The surface this nanobody covers, on a BON domain-containing protein from Clavibacter, is a stretch of β-strands and their adjoining loops. Threonines, alanines and a glycine make up much of it, along with two histidines and a few charged and aliphatic side chains.

The target sequence is MTLTGAVEWQYERAAARCAIAGLTGVSAVVNDITLNQRLASTQTAGHIRAALIRNATIDAAHVHVTTAGTTVTLAGRVRSHAERQQAESTAWASPHVERVLNDIVVGR

The starting nanobody is QVQLQESGGGLVQPGGSLRLSCAASGTSFRLINAGWYRQAPGKERELVASIFDTGETDYAESVEGRFTISRDNVKNTLYLQMNSLKPEDTAMYYCRDFNRDSWGQGTQVTVSS

A model of the two together, with the target as the first chain:
């Protein structure tokens, strides 16, 4: 099953996938939903990192944020899958982000 | 224009070693935040090692203790030293510049008896 269309925020795209993935008889979902276009900002990595540092549920000491245009790469190490996912959600909350590559390693 | 070229792959026996290189052309200081990825047949691409502007390195659990990432800023080259290779390390290996979201074409590593 292939999803298509355009939405403003990543959480909307993810919610569409989740709503369909649980249906009986659906074995695969291709999510081709795109985000509306955004403008890159040179301050994006700094704002995302600052937001990660303020989040008391994430140990951001070993998280690295880099940007290329509207693409954000998250890398480094966190202690839990929940922290990895919260770091990704933080990046997607930026209005200057169209793609997130989450390469954070979970481990101690 | 930045181009990344991997080299050093090949066929090696289990327990052997290989050193991968990723040469960046067009600049001597652009490989600051970078990493090595691999993709085995039928699997998702995974980050195996990364190095950052702080000098911090990180490794996937499956390669920790066996692989070492390093960077030579004079040669503008990223390296991956792979020791104690196992058949499960068989994959296409790619370097990536995180700051430019640039990828190399890949070098094949095959570990087989």
């Amino acid at each position: 099953m292939t999803l298509t269309g355009a939405v403003e925020w990543q959480y909307e795209r993810a919610a569409a996938r989740c709503a369909i993935a649980g249906l009986t008889g659906v074995s695969a979902v291709v999510n081709d939903i795109t985000l509306n276009q955004r403008l890159a900002s040179t301050q994006t990595a700094g704002h995302i990192r600052a937001a990660l540092i303020r989040n008391a549920t994430i140990d951001a000491a070993h998280v690295h944020v880099t940007t290329a245009g509207t693409t954000v790469t998250l890398a480094g190490r966190v202690r839990s899958h929940a922290e990895r996912q919260q770091a990704e959600s933080t990046a997607w909350a930026s209005p200057h982000v169209e793609r997130v590559l989450n390469d954070i390693v979970v481990g101690r | 224009q930045v181009q990344l070229q991997e080299s050093g792959g090949g066929l090696v026996q289990p327990g052997g070693s290989l050193r991968l290189s990723c040469a960046a052309s067009g600049t001597s200081f652009r490989l600051i935040n970078a990493g090595w990825y691999r993709q085995a047949p039928g699997k998702e691409r995974e980050l195996v090692a990364s190095i950052f502007d702080t000098g911090e390195t990180d490794y996937a659990e499956s390669v920790e203790g066996r692989f070492t990432i390093s960077r030579d800023n004079v040669k503008n080259t990223l390296y991956l030293q792979m020791n104690s290779l196992k058949p499960e390390d068989t994959a296409m290996y790619y370097c990536r510049d995180f700051n430019r979201d640039s990828w190399g074409q890949g070098t094949q590593v095959t570990v087989s008896s």

All structures and binding outcomes here are computed, not measured. Numbering runs sequentially along each chain and follows no antibody scheme.

At the start, the binder's CDR2 lays F52 over target H64, A75 and G76, while E56 hydrogen-bonds to target H62 and H64. From CDR3, F98 rests on target T66 and T73, R96 engages target T73 and D103, and D101 pairs with target R99. Framework residues Y37 and L47 also meet target D103, and N33 in CDR1 leans on target T66.

Introducing D to S at position 58 in the first round increases the binder's predicted affinity. This CDR2 aspartate sits against target G76 and forms a salt bridge with target R77, and serine keeps only the glycine contact. A small, neutral side chain may fit beside this loop well enough to outweigh the lost ion pair. S58 joins the baseline, the best design so far.

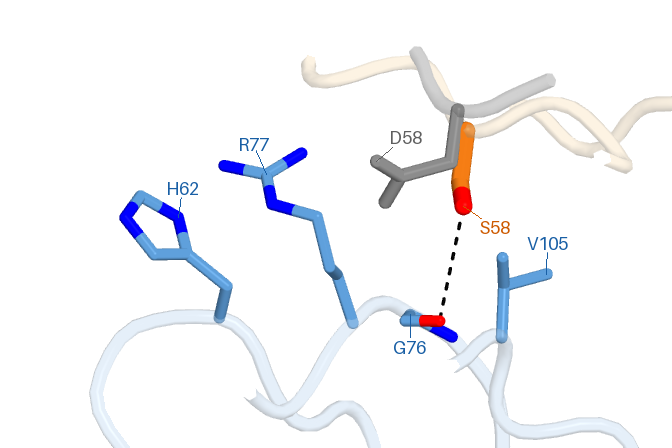
D to S at position 58, with the old side chain gray, the new one orange, and target H62, G76, R77 and V105 blue. The close-ups each come from a single predicted structure, whose polar contacts are dashed; a bond that most other predictions lack is treated as absent in the text.

If F to H at position 52 and S to D at position 58 are applied together, predicted binding drops sharply. The model can no longer place the binder reliably, so the new contacts are unknown. The pair undoes the serine gain and puts a polar ring where phenylalanine covers target H64, A75 and G76, and this round cannot divide the blame.

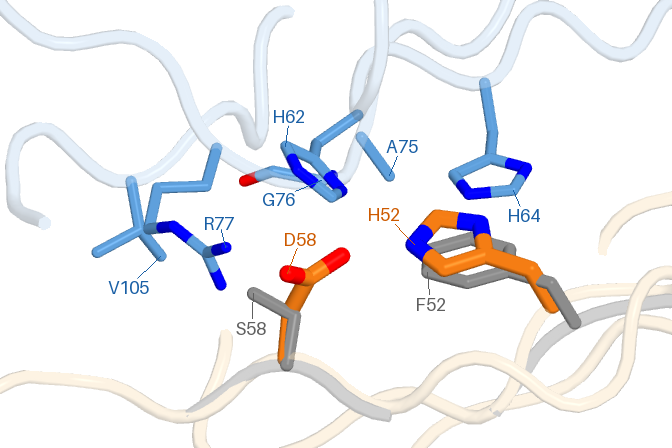
F to H at position 52 and S to D at position 58, overlaid on the earlier pose near target H64, A75, G76 and R77.

Given N to H at position 99, the model expects essentially unaltered binding. The CDR3 asparagine only grazes target T66, T67 and A68. Histidine settles against T66, but binder N33 loses its packing there, so the two effects may cancel. The mutation is not kept.

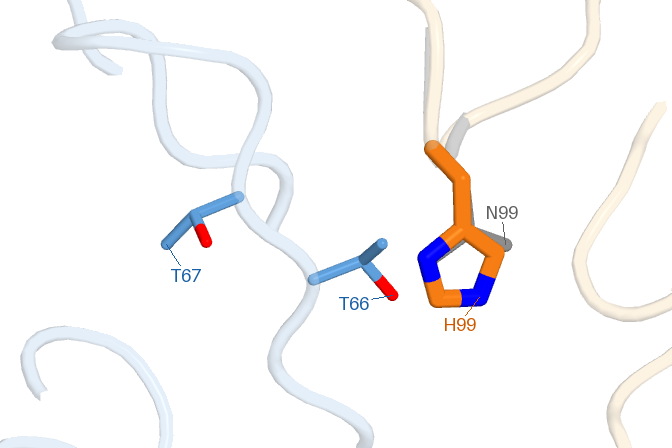
N to H at position 99, beside target T66 and T67.

Introducing I to L at position 32 together with N to H at position 99 raises predicted affinity. Again H99 gains packing against target T66 as binder N33 loses it. Since histidine alone is neutral, the leucine seems to matter, by itself or in combination. Neither residue at 32 holds a steady target contact, so any effect is probably indirect, perhaps through the shape of CDR1. Both mutations enter the baseline.

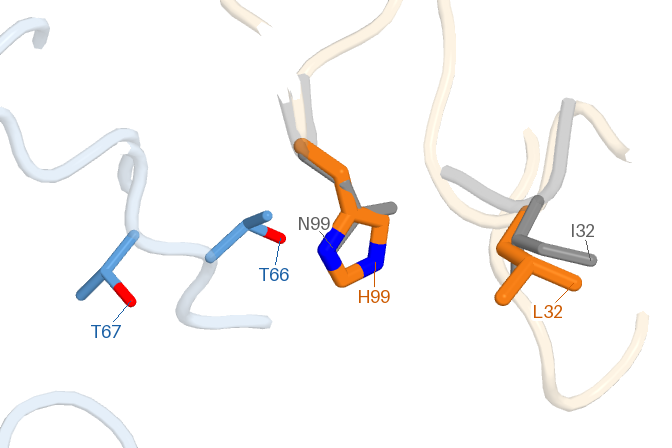
I to L at position 32 and N to H at position 99, with target T66 and T67.

If F to H at position 52 is applied alone, modelled binding falls steeply, and no dependable pose remains. Histidine is therefore damaging even with S58 in place. The methyl of target A75 and the backbone of G76 offer a flat surface that plausibly suits a phenyl ring better than a smaller, polar imidazole.

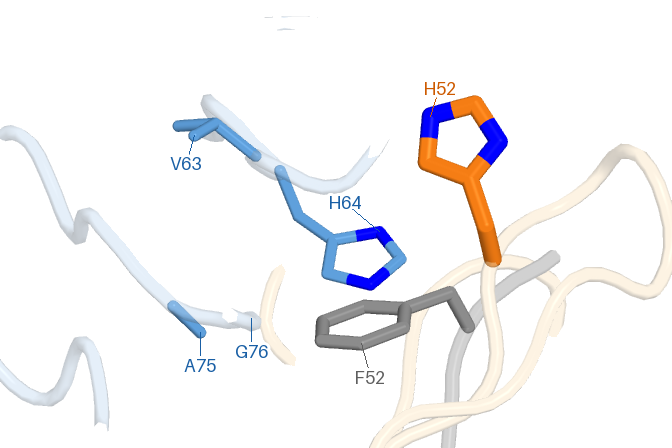
F to H at position 52, with target V63, H64, A75 and G76.

Given E to Q at position 56, the model expects greatly diminished binding. The glutamate lies against target H62 and hydrogen-bonds to both H62 and H64, whereas the glutamine variant finds no convincing placement. The two side chains are nearly the same shape, which suggests that the histidines favor the carboxylate's charge or its two acceptor oxygens.

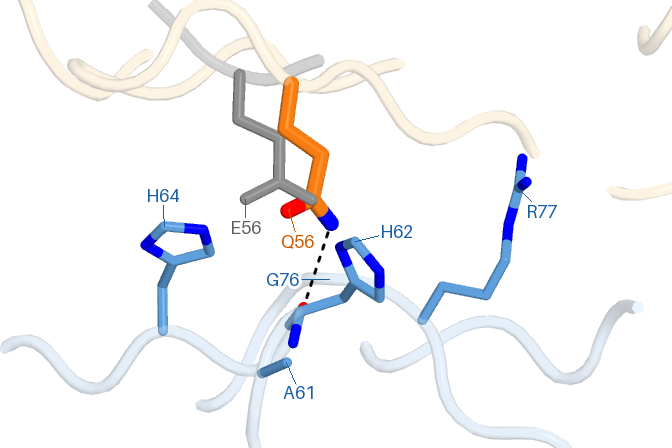
E to Q at position 56, near target H62, H64, G76 and R77.

Introducing S to N at position 58 decreases predicted affinity. Both residues contact target G76, and binder D101 even gains a hydrogen bond and packing with target T71, so the contacts do not explain the loss. Serine does outperform both aspartate and asparagine, which points to size more than charge, and it stays.

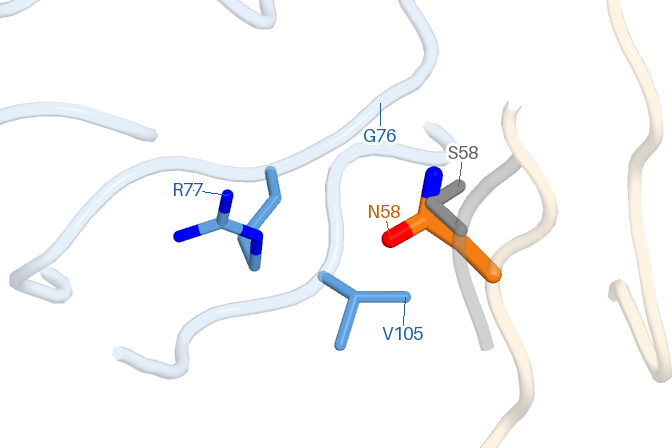
S to N at position 58, beside target G76, R77 and V105.

If S to D at position 50 and F to Y at position 98 are applied, predicted binding goes far down. In the baseline, S50 just brushes target A75 and F98 covers target T66 and T73, but the variant's position is uncertain. Burying either a carboxylate or an extra hydroxyl could be costly, and neither is tested alone.

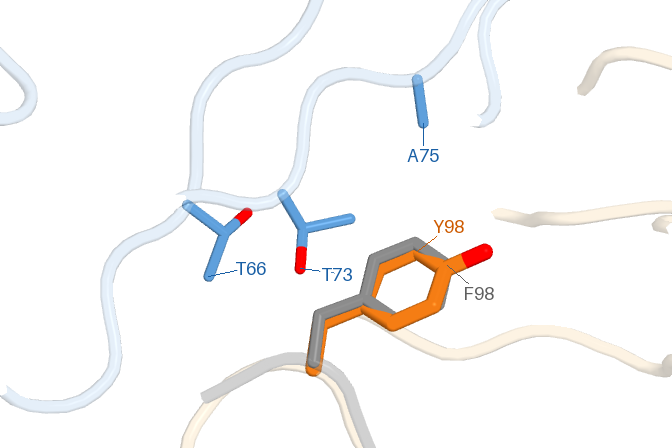
F to Y at position 98, overlaid on the earlier pose with target T66, T73 and A75.

With Y to F at position 59, the model expects about the same binding. Either ring makes only glancing contact with target V105, so the hydroxyl appears to contribute little. The baseline keeps its tyrosine.

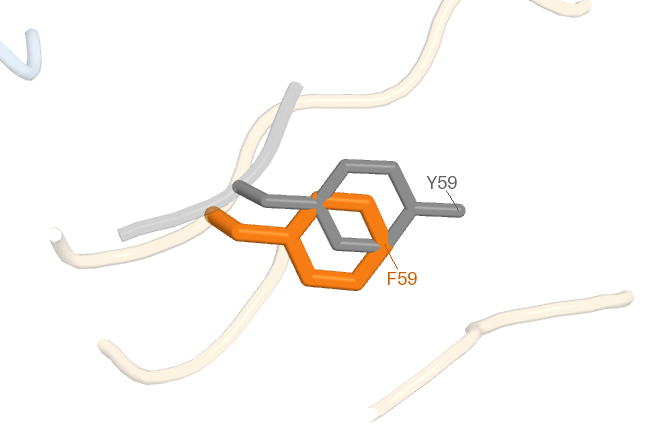
Y to F at position 59, with no target residue near enough to draw.

Introducing D to R at position 101 greatly decreases predicted affinity. The binder's aspartate forms a salt bridge with target R99, and the arginine variant has no settled pose. The likely cause is that an attractive pair becomes two neighboring positive charges.

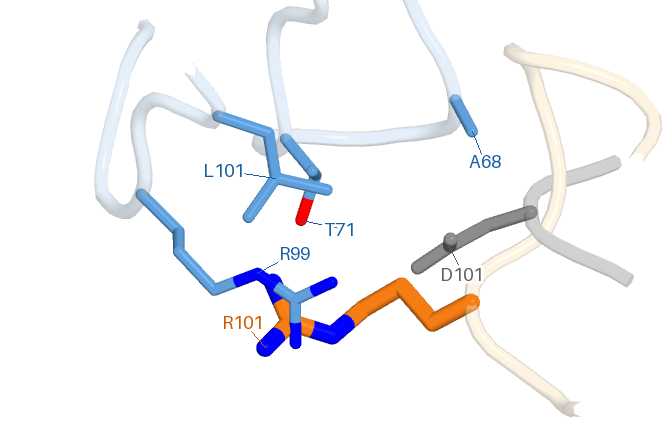
D to R at position 101, overlaid on the earlier pose with target A68, T71, R99 and L101.

If E to T at position 56 and H to L at position 99 are applied, computed binding falls heavily, leaving no trustworthy complex. Threonine lacks the reach and charge that glutamate brings to target H62 and H64, while leucine replaces the ring against target T66. The glutamine result makes position 56 a suspect, but leucine's share is unknown.

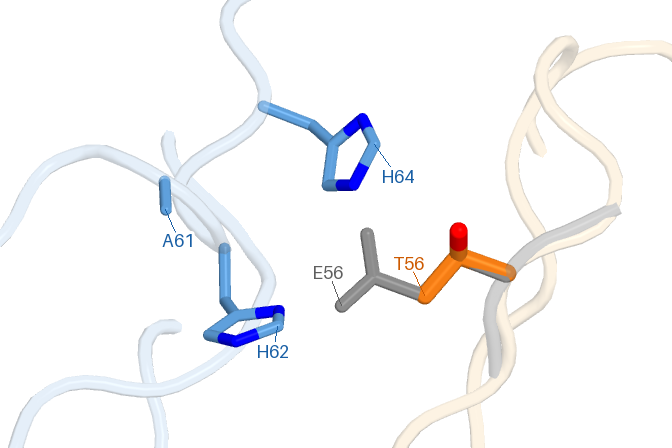
E to T at position 56, overlaid on the earlier pose with target A61, H62 and H64.

Given F to H at position 52 and F to R at position 98, the model expects much weaker binding and cannot seat the binder with confidence. Two phenyl rings go at once, one from target H64, A75 and G76 and the other from target T66 and T73. Histidine at 52 is already very costly alone, so we learn little about the arginine.

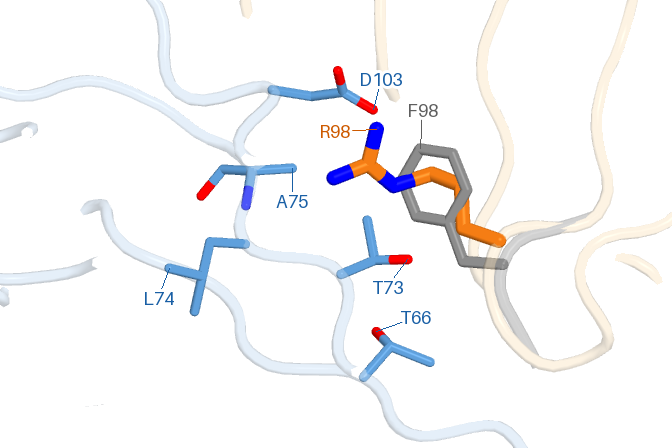
F to R at position 98, overlaid on the earlier pose with target T66, T73, A75 and D103.

Introducing F to W at position 52 sharply lowers predicted affinity, again without a reliable pose. Aromatic character is evidently not enough. The indole may simply be too large for the space phenylalanine fills over target H64, A75 and G76.

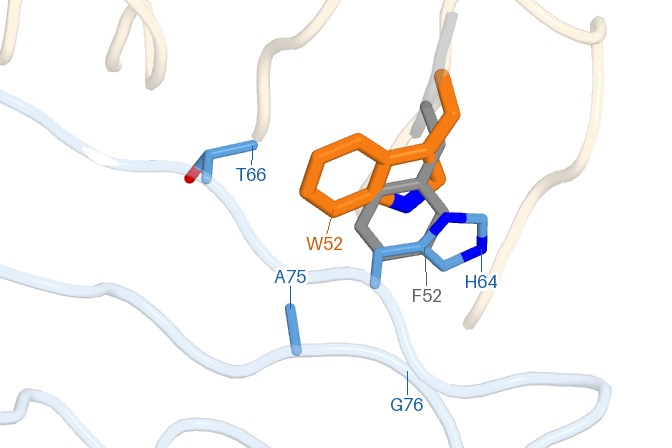
F to W at position 52, with target H64, T66, A75 and G76.

If F to M at position 98 is applied, predicted binding goes up. Methionine covers the same target T66 and T73 as the ring, and binder R96 recovers packing against T73 that it has in the starting design. A flexible, nonpolar chain may mold to the threonines better and leave the arginine more room. M98 is carried into the baseline.

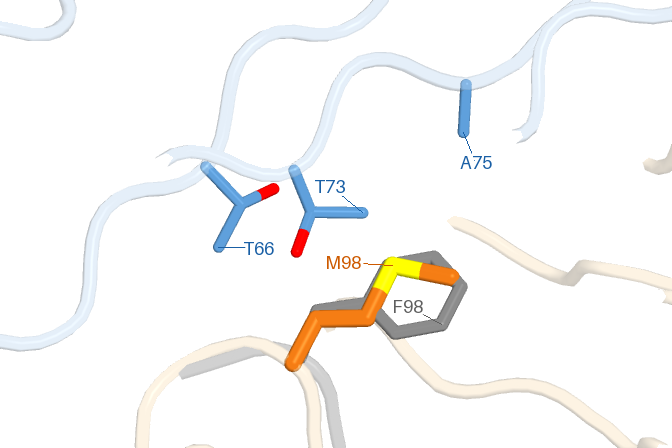
F to M at position 98, with target T66, T73 and A75.

Given T to M at position 54 and D to Q at position 101, the model expects severely diminished binding, with no clear docking geometry. Binder T54 only skims target H64, whereas D101 supplies the charge opposite target R99. Losing that salt bridge would fit the arginine result at 101, although the methionine may also contribute.

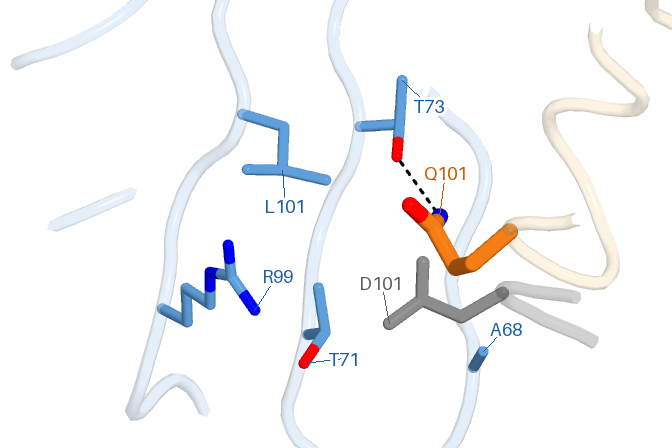
D to Q at position 101, near target T71, T73, R99 and L101.

Introducing R to W at position 100 reduces predicted affinity. Both side chains scarcely reach target A68, so the indole gains no real contact, and binder R96 loses its packing on target T73. The bulky ring may disturb the way CDR3 sits.

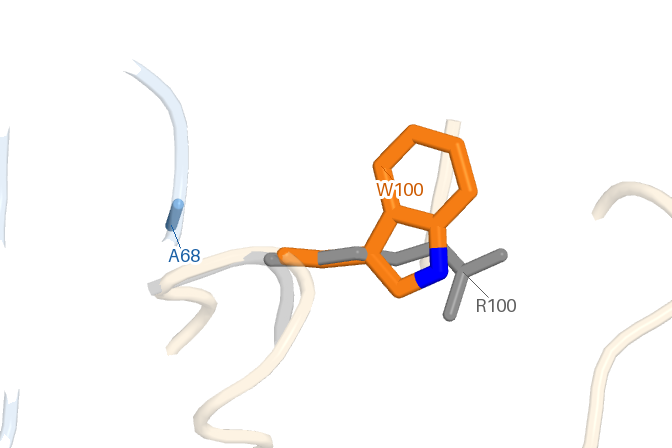
R to W at position 100, beside target A68.

If F to S at position 52 is applied, modelled binding drops a long way and the pose becomes unreliable. Serine is presumably too small and polar to replace the ring across target H64, A75 and G76.

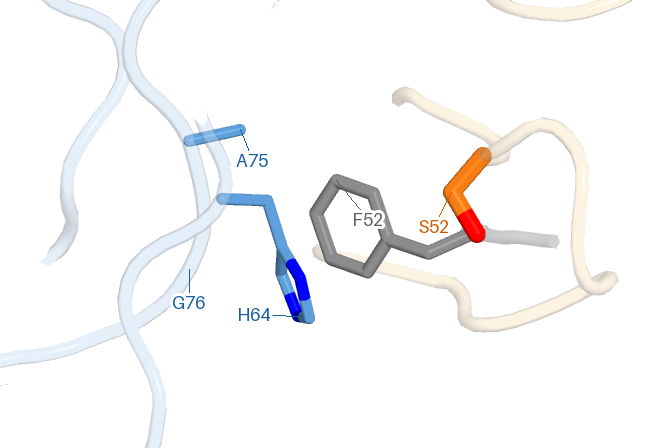
F to S at position 52, with target H64, A75 and G76.

Given F to H at position 52 and H to N at position 99, the model expects far poorer binding. Binder H52 keeps contact with target H64 but loses A75 and G76, which supports the idea that phenylalanine's value lies in covering them. Binder N99 still meets target T66, N33 trades its hydrogen bond to that threonine for packing, and E56 gains packing on target H64. The asparagine's own effect cannot be separated out.

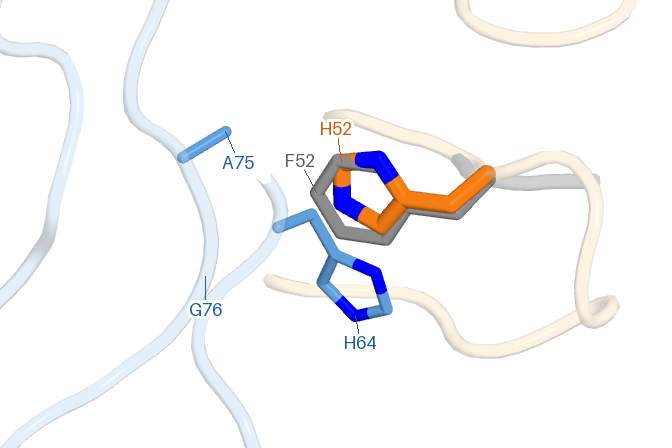
F to H at position 52, with target H64, A75 and G76.

The best design overall carries I to L at position 32, D to S at position 58, F to M at position 98 and N to H at position 99. Its interface is confidently modelled, and its predicted binding is far better than the starting nanobody's.

Its sequence is QVQLQESGGGLVQPGGSLRLSCAASGTSFRLLNAGWYRQAPGKERELVASIFDTGETSYAESVEGRFTISRDNVKNTLYLQMNSLKPEDTAMYYCRDMHRDSWGQGTQVTVSS

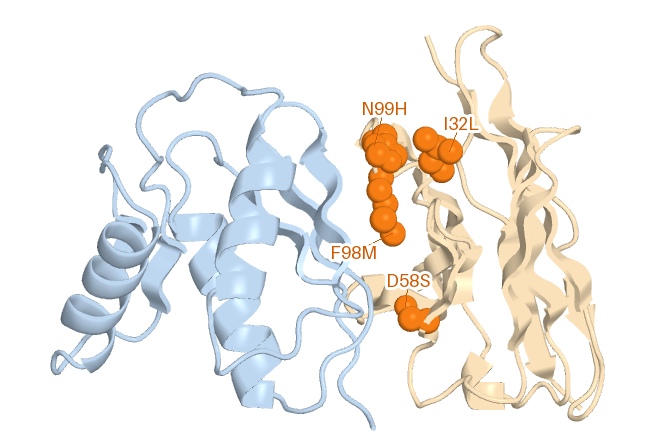
The whole final complex, with the target pale blue, the binder pale orange and the side chains that differ from the start as orange spheres.

Against this target, the predictions favor closely fitted nonpolar side chains flanked by specific polar partners. In CDR2, that means phenylalanine at 52 over target H64, A75 and G76, glutamate at 56 for target H62 and H64, and a small serine at 58 beside target G76. In CDR3, it means methionine at 98 across target T66 and T73, and aspartate at 101 opposite target R99. Histidine at binder position 99 is favored in company with leucine at 32. Binder Y37, L47 and R96 surround target D103, and binder N33 hydrogen-bonds to target T66, though none of these four is tested by mutation.

The predictions argue against smaller, more polar or bulkier replacements for binder F52, against giving up the acid at 56 or 101, against aspartate or asparagine at 58, and against tryptophan at 100.